Substitutions in a minibinder against the Leptospira FliG C-terminal domain

The site on the Leptospira FliG C-terminal domain posed a mixed chemical problem. Its largely helical surface set nonpolar side chains and glycines among charged and polar groups, so a binder had to cover the former without stranding the latter away from water or a partner. All structures and binding effects described here were computed, not measured in a laboratory.

Target sequence: MSQEEDEELTLKSFEELSFFDNLALHYLCNETPPQTLALAFMVGDKKVCGSMLGVLEPKRRAFVHDLMTKQQDMPIEKKHAAAQGLLIIAEGLITRKLIRKQGKFYFGTERQ

Starting binder, 82 residues: SELRRALARLRREGGSFPSFEAFYEELRAAVEASGDPRMLAAARRREPYYLFVKRRAPPFSSEYFLAMVDVFVNQFEYVLSQ

Co-folded model of the target and the binder:
């Protein structure tokens, strides 16, 4: 029975990141360049953005906040592309099984 | 530096490449030419994501393509800023 492995877990929207546990968000933030995070957070769901900022170490959070200020005037298209890039990275983590879907929730895989 | 100029060019011209593979090959060449161990390490870290993007078969939409151009360039610019 390989049918479930052939069905891609395609994230439909930024809001689906709200079903990621803290470890999954940690992996996602670590794999995403800070410039991409800062742009995505300008157009992403505020609740998701708050959760992701919350899992960042304080120094990295401050850096991302600074980038949000400095990149404020970037074209809106670039901000949406960054949000799309974040979702693509999340899909990559799911494909690599660093993030695992169970029901509607997503869990980071414990690694050593 | 030569790498910083190459990264700026690649971001600006990313939408003009015939494919993501063509873009990534130029990006990788610029990174390797730098000789910087930090850049080479970043390239190895990013390789699985390149393979993931490459394996997504169907039409590589311009939005999807441009998002990944920015992600890859952002990674190396971040390493340079360290």
């Amino acid at each position: 029975m390989s049918q479930e492995e052939d069905e891609e877990l395609t994230l439909k929207s930024f809001e689906e990141l709200s079903f990621f546990d803290n470890l999954a968000l940690h992996y996602l933030c670590n794999e995403t360049p800070p410039q991409t995070l800062a742009l995505a957070f300008m157009v992403g769901d505020k609740k998701v953005c708050g959760s992701m900022l919350g899992v960042l170490e304080p120094k990295r959070r401050a850096f991302v906040h600074d980038l949000m200020t400095k990149q404020q005037d970037m074209p809106i298209e670039k901000k949406h592309a960054a949000a799309q890039g974040l979702l693509i990275i999340a899909e990559g983590l799911i494909t690599r099984k660093l993030i695992r879907k169970q029901g509607k929730f997503y869990f980071g895989t414990e690694r050593q | 530096s030569e790498l910083r100029r190459a990264l700026a060019r690649l971001r600006r011209e990313g939408g003009s490449f015939p494919s993501f593979e063509a873009f990534y090959e130029e990006l990788r060449a610029a990174v390797e030419a730098s000789g910087d161990p930090r850049m080479l390490a970043a390239a190895r870290r990013r390789e699985p994501y390149y393979l993931f993007v490459k394996r997504r078969a169907p039409p590589f939409s311009s939005e999807y393509f441009l998002a990944m151009v920015d992600v890859f360039v952002n990674q190396f610019e971040y390493v340079l800023s360290q």

In round 1, R56K was predicted to be a strongly affinity-reducing change. Arg56, on the binder's third helix, had formed a salt bridge with target Glu91. The variant could not be placed reliably, but since lysine kept the charge, arginine's reach or its broad guanidinium group probably mattered.

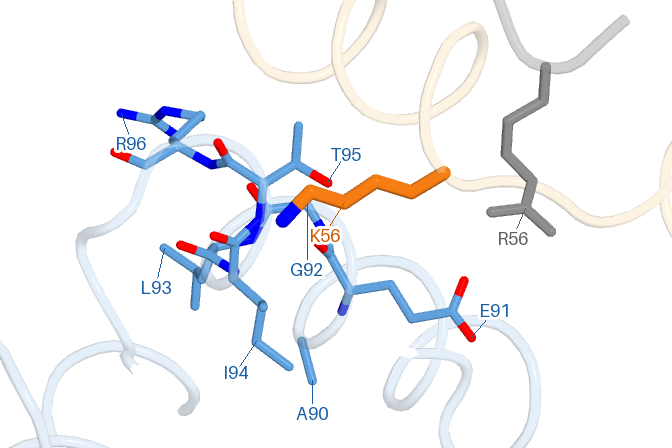
R56K laid onto the earlier pose near target Glu91, with the old side chain gray, the new one orange and target residues blue. Each close-up shows one of several predicted models, with close polar atoms joined by dashes; only those that persist from model to model count as bonds in the text.

In round 2, introducing E77R sharply decreased predicted affinity. Glu77, on the binder's fourth helix, had only grazed target Gln35, and the variant had no dependable pose. So marginal a contact did not explain the cost of reversing the charge.

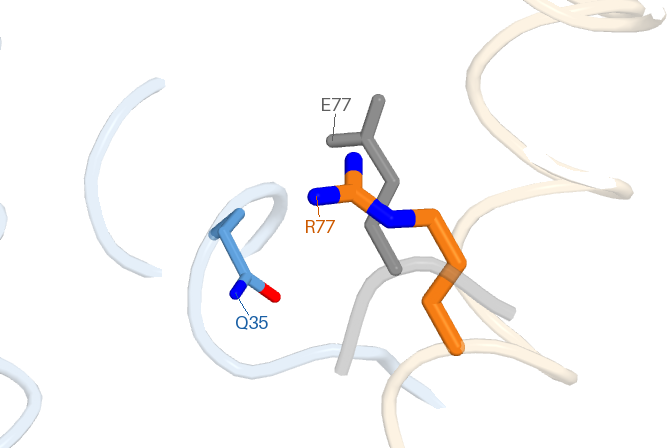
E77R beside target Gln35.

In round 3, the binder with E77M was predicted to underperform the best design so far, and its placement was uncertain. As both neutral and positive replacements lost ground, the negative charge may have contributed something beyond the light touch on target Gln35.

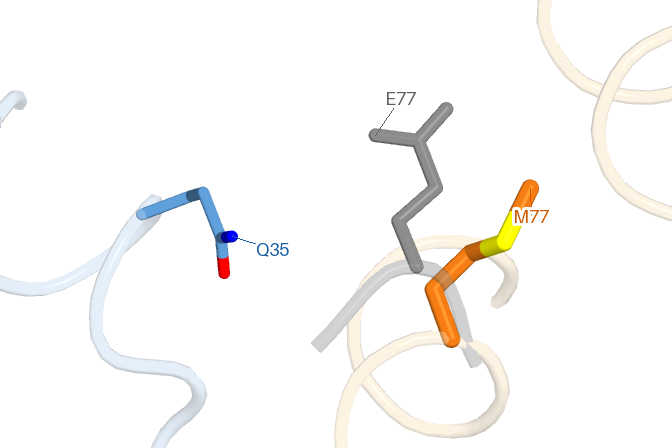
E77M beside target Gln35.

In round 4, computed affinity following Y78L fell steeply. Binder Tyr78 had rested against target Pro34 and Phe63. No trustworthy pose emerged for leucine, which was presumably too short, and lacked the flat face, to cover those rings.

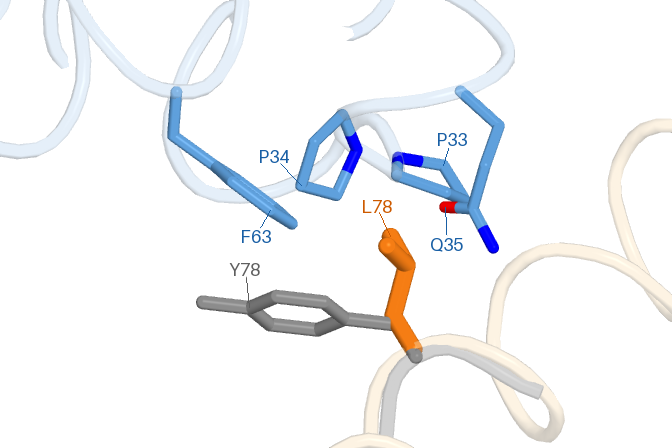
Y78L laid onto the earlier pose near target Pro34 and Phe63.

In round 5, Y49Q was modelled as a strongly affinity-reducing substitution. Binder Tyr49 had lain against target Ile89 and Leu93 while touching and hydrogen bonding to Glu31 and Arg96. The variant's pose was unresolved, but glutamine probably could not supply the ring's nonpolar surface, despite its own polar tip.

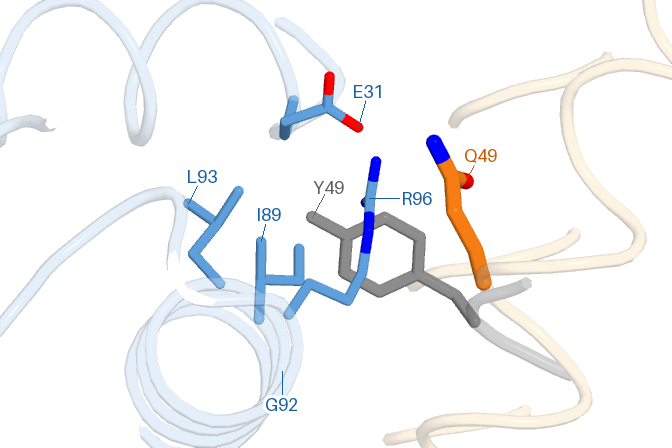
Y49Q laid onto the earlier pose among target Glu31, Ile89, Leu93 and Arg96.

In round 6, introducing A67Q greatly decreased expected affinity. The methyl group of binder Ala67 had fitted against target Ala81 and Gln84. Without a reliable model of the variant, crowding between closely spaced helices remained a plausible inference.

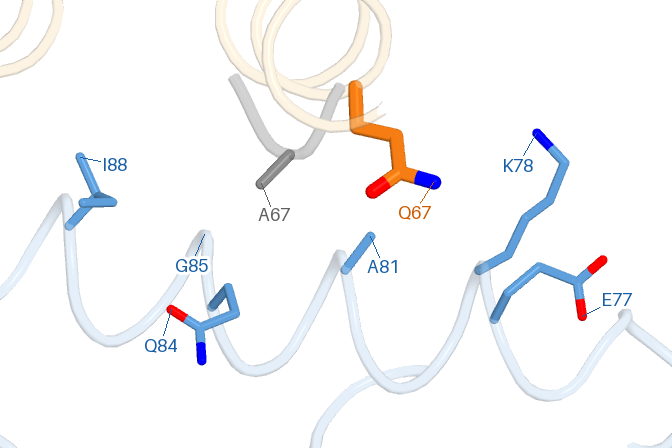
A67Q facing target Ala81 and Gln84.

In round 7, the binder with F52K fell short of the best design so far in predicted binding. Binder Phe52 had covered target Glu91, Gly92 and Thr95, where glycine left room for a ring to approach the helix. Lysine gave no settled pose, and its flexible, charged chain likely suited that patch poorly.

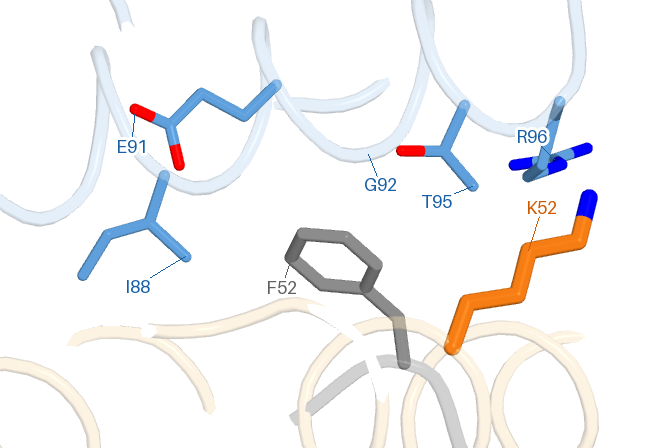
F52K laid onto the earlier pose over target Glu91, Gly92 and Thr95.

In round 8, predicted affinity following V71W dropped sharply. Binder Val71 had nestled among target Pro33, Gly85 and Ile89. The variant could not be positioned with confidence, perhaps because the indole was too bulky for that space.

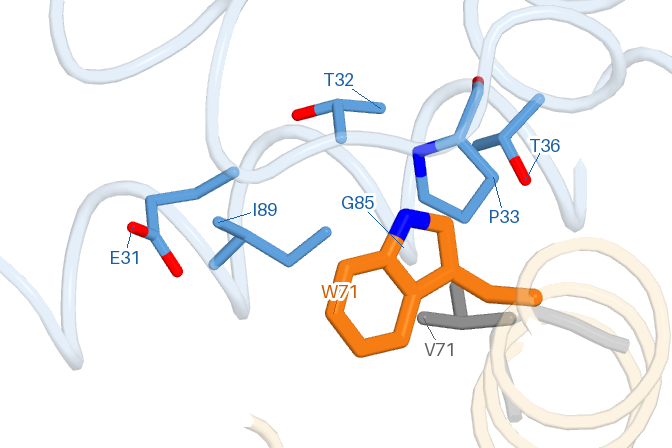
V71W laid onto the earlier pose among target Pro33, Gly85 and Ile89.

In round 9, Y64K was predicted to be a strongly affinity-enhancing change. Tyr64, on the binder's fourth helix, had leaned on target Ile88. Lysine kept that contact, reached target Leu9 and formed a salt bridge with target Asp6, suggesting that a hydrocarbon stem with a positive tip suited this spot. Binder Phe52 and Phe60 also gained contact with target Ile88, and binder Tyr49 with target Gly92. Y64K was carried forward, the first change to the starting design.

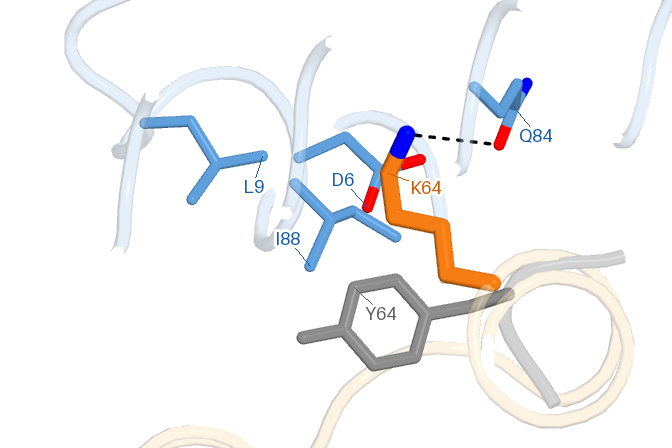
Y64K near target Asp6, Leu9 and Ile88.

In round 10, introducing Y78W left predicted affinity about unchanged. Tryptophan met target Pro34 and Phe63 as tyrosine had. Set beside the leucine result, this suggested a need for an aromatic face more than for a particular ring. Tyrosine was retained.

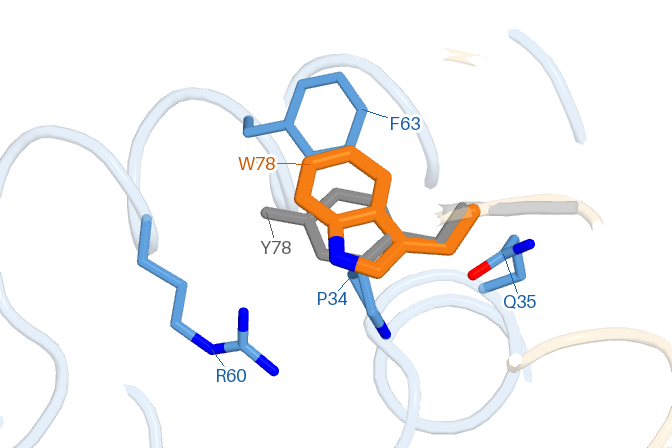
Y78W against target Pro34 and Phe63.

In round 11, the binder with P59R was predicted to outbind the best design so far. Pro59, on the binder's third helix, had scarcely reached target Glu5, whereas arginine formed a salt bridge with target Glu8. Binder Arg56 also paired with that glutamate and hydrogen bonded to the backbone of target Leu9. These gains apparently outweighed the loss of binder Arg45's polar links to target Asn30 and Glu31, and of binder Tyr49's packing against the latter. P59R was carried forward with Y64K.

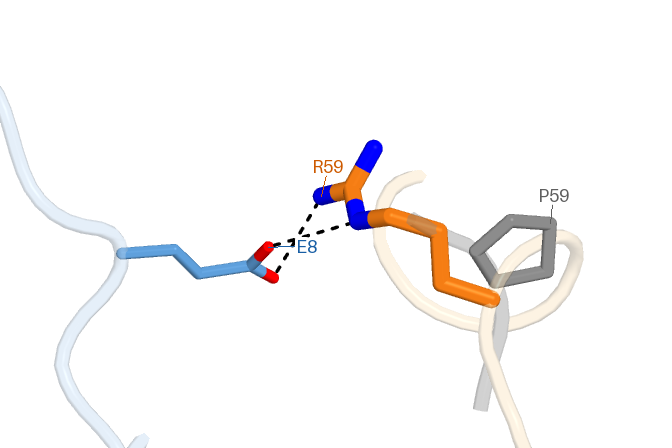
P59R beside target Glu8.

In round 12, modelled affinity following F52Q decreased greatly. Glutamine touched target Thr95 and Arg96 but left Glu91 and Gly92, while binder Arg56 lost its hold on target Glu8 and Leu9. The phenyl ring may therefore have steadied neighbouring contacts as well as its own.

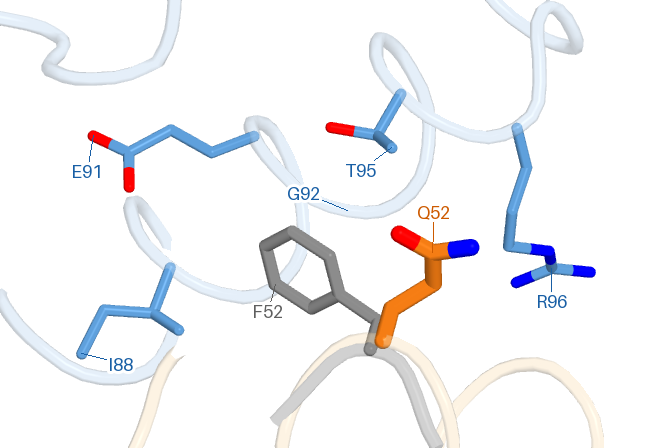
F52Q near target Gly92, Thr95 and Arg96.

In round 13, F52H was computed to be a strongly affinity-reducing change. Histidine stayed on target Glu91 and Gly92 but lost Thr95. Binder Arg56 again released target Glu8 and Leu9, although binder Tyr78 gained a hydrogen bond to target Arg60. The lysine, glutamine and histidine results together pointed to a preference for phenylalanine's broad, nonpolar ring.

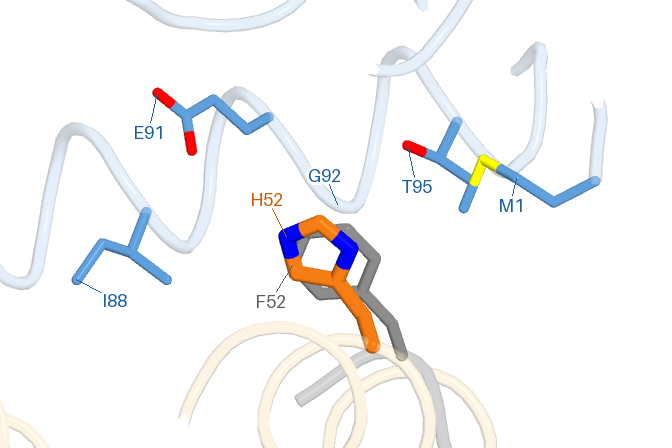
F52H near target Glu91, Gly92 and Thr95.

In round 14, introducing N74W left expected affinity essentially the same. Binder Asn74 had touched target Pro33 and Gln35, with hydrogen bonds to Gln35 and Thr36. Tryptophan lost those bonds but lay against all these residues and target Leu39, so wider packing may have compensated. Elsewhere, binder Tyr49 gained a hydrogen bond to the backbone of target Ile89, but binder Arg11 approached the like-charged target Lys78, and binder Arg56 lost its salt bridge to target Glu8. Asparagine was retained.

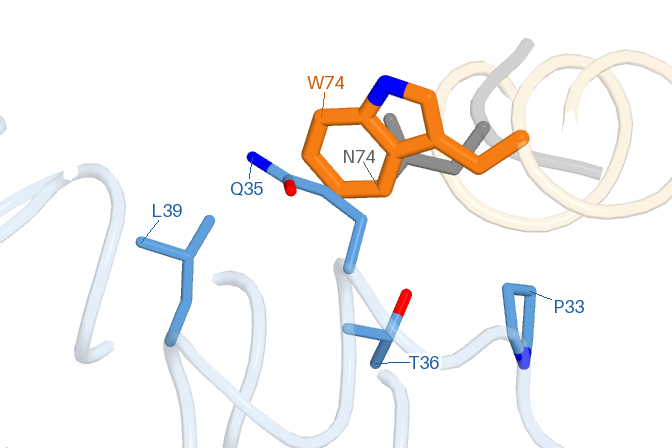
N74W among target Pro33, Gln35, Thr36 and Leu39.

In round 15, the binder with K64Y was predicted to underperform the best design so far by a wide margin. The restored tyrosine met target Ala81 instead of Ile88, and the pose shifted, drawing binder Phe52 off target Gly92 and Thr95. Binder Lys64 had no longer shown a salt bridge to target Asp6 before this substitution, so its advantage may have owed more to how it let the binder sit.

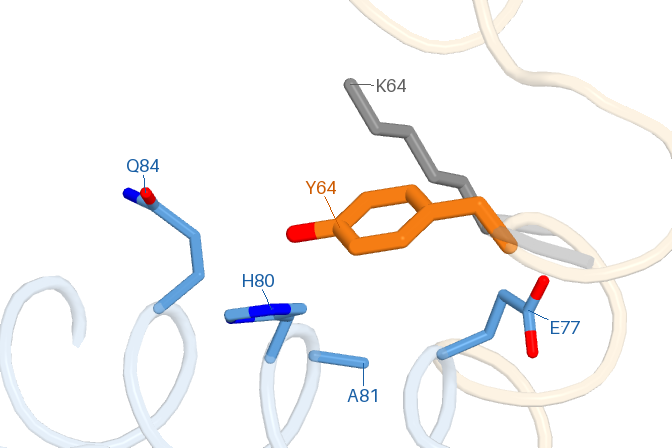
K64Y, with the old binder laid onto the new pose, near target Ala81 and Gln84.

In round 16, predicted affinity following V71W, now tried alongside Y64K and P59R, fell steeply. Valine had contacted target Pro33 and Ile89, whereas tryptophan met Gly85 and Ile89 in a shifted pose, and binder Arg56 lost target Glu8 and Leu9. This supported the inference that the space was too tight for an indole.

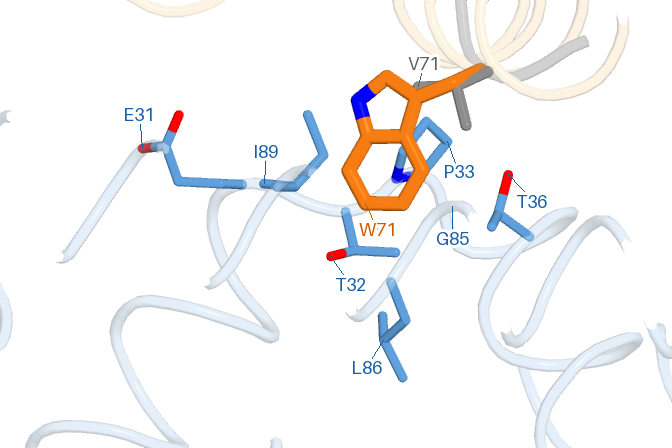
V71W among target Pro33, Gly85 and Ile89.

The best design overall carried Y64K and P59R. It had a confidently modelled interface and was predicted to bind far better than the starting binder.

Final sequence: SELRRALARLRREGGSFPSFEAFYEELRAAVEASGDPRMLAAARRREPYYLFVKRRAPRFSSEKFLAMVDVFVNQFEYVLSQ

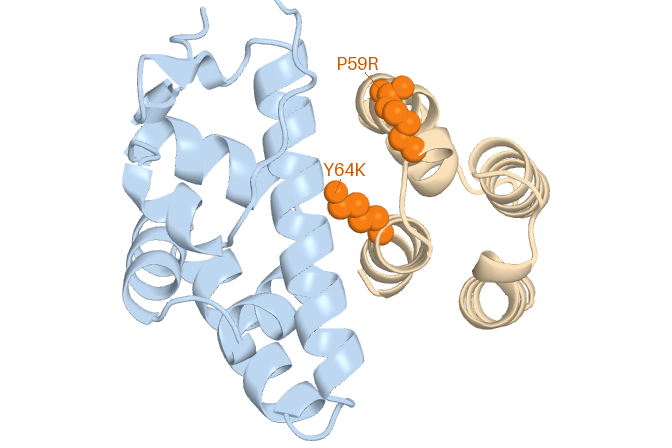
The final complex, with the target pale blue, the binder pale orange and the P59R and Y64K side chains as orange spheres.

The predictions favored a closely fitted nonpolar core. On the binder, that meant phenylalanine at 52 over target Gly92, tyrosine at 49 against target Ile89, and an aromatic ring at 78 against target Pro34 and Phe63. Compact side chains suited binder positions 67, facing target Ala81, and 71, between target Pro33 and Ile89.

Around that core, they favored arginines at binder positions 56 and 59 for target Glu91 and Glu8, and lysine at 64 along target Ile88. Binder position 74 accepted either asparagine's hydrogen bonds or tryptophan's packing, while the salt bridge from binder Asp70 to target Lys78 went untested. The predictions argued against enlarging binder positions 67 or 71, replacing the rings at 49 or 52 with more polar side chains, losing the ring at 78, putting tyrosine at 64, removing the acid at 77, or treating lysine as a stand-in for arginine at 56.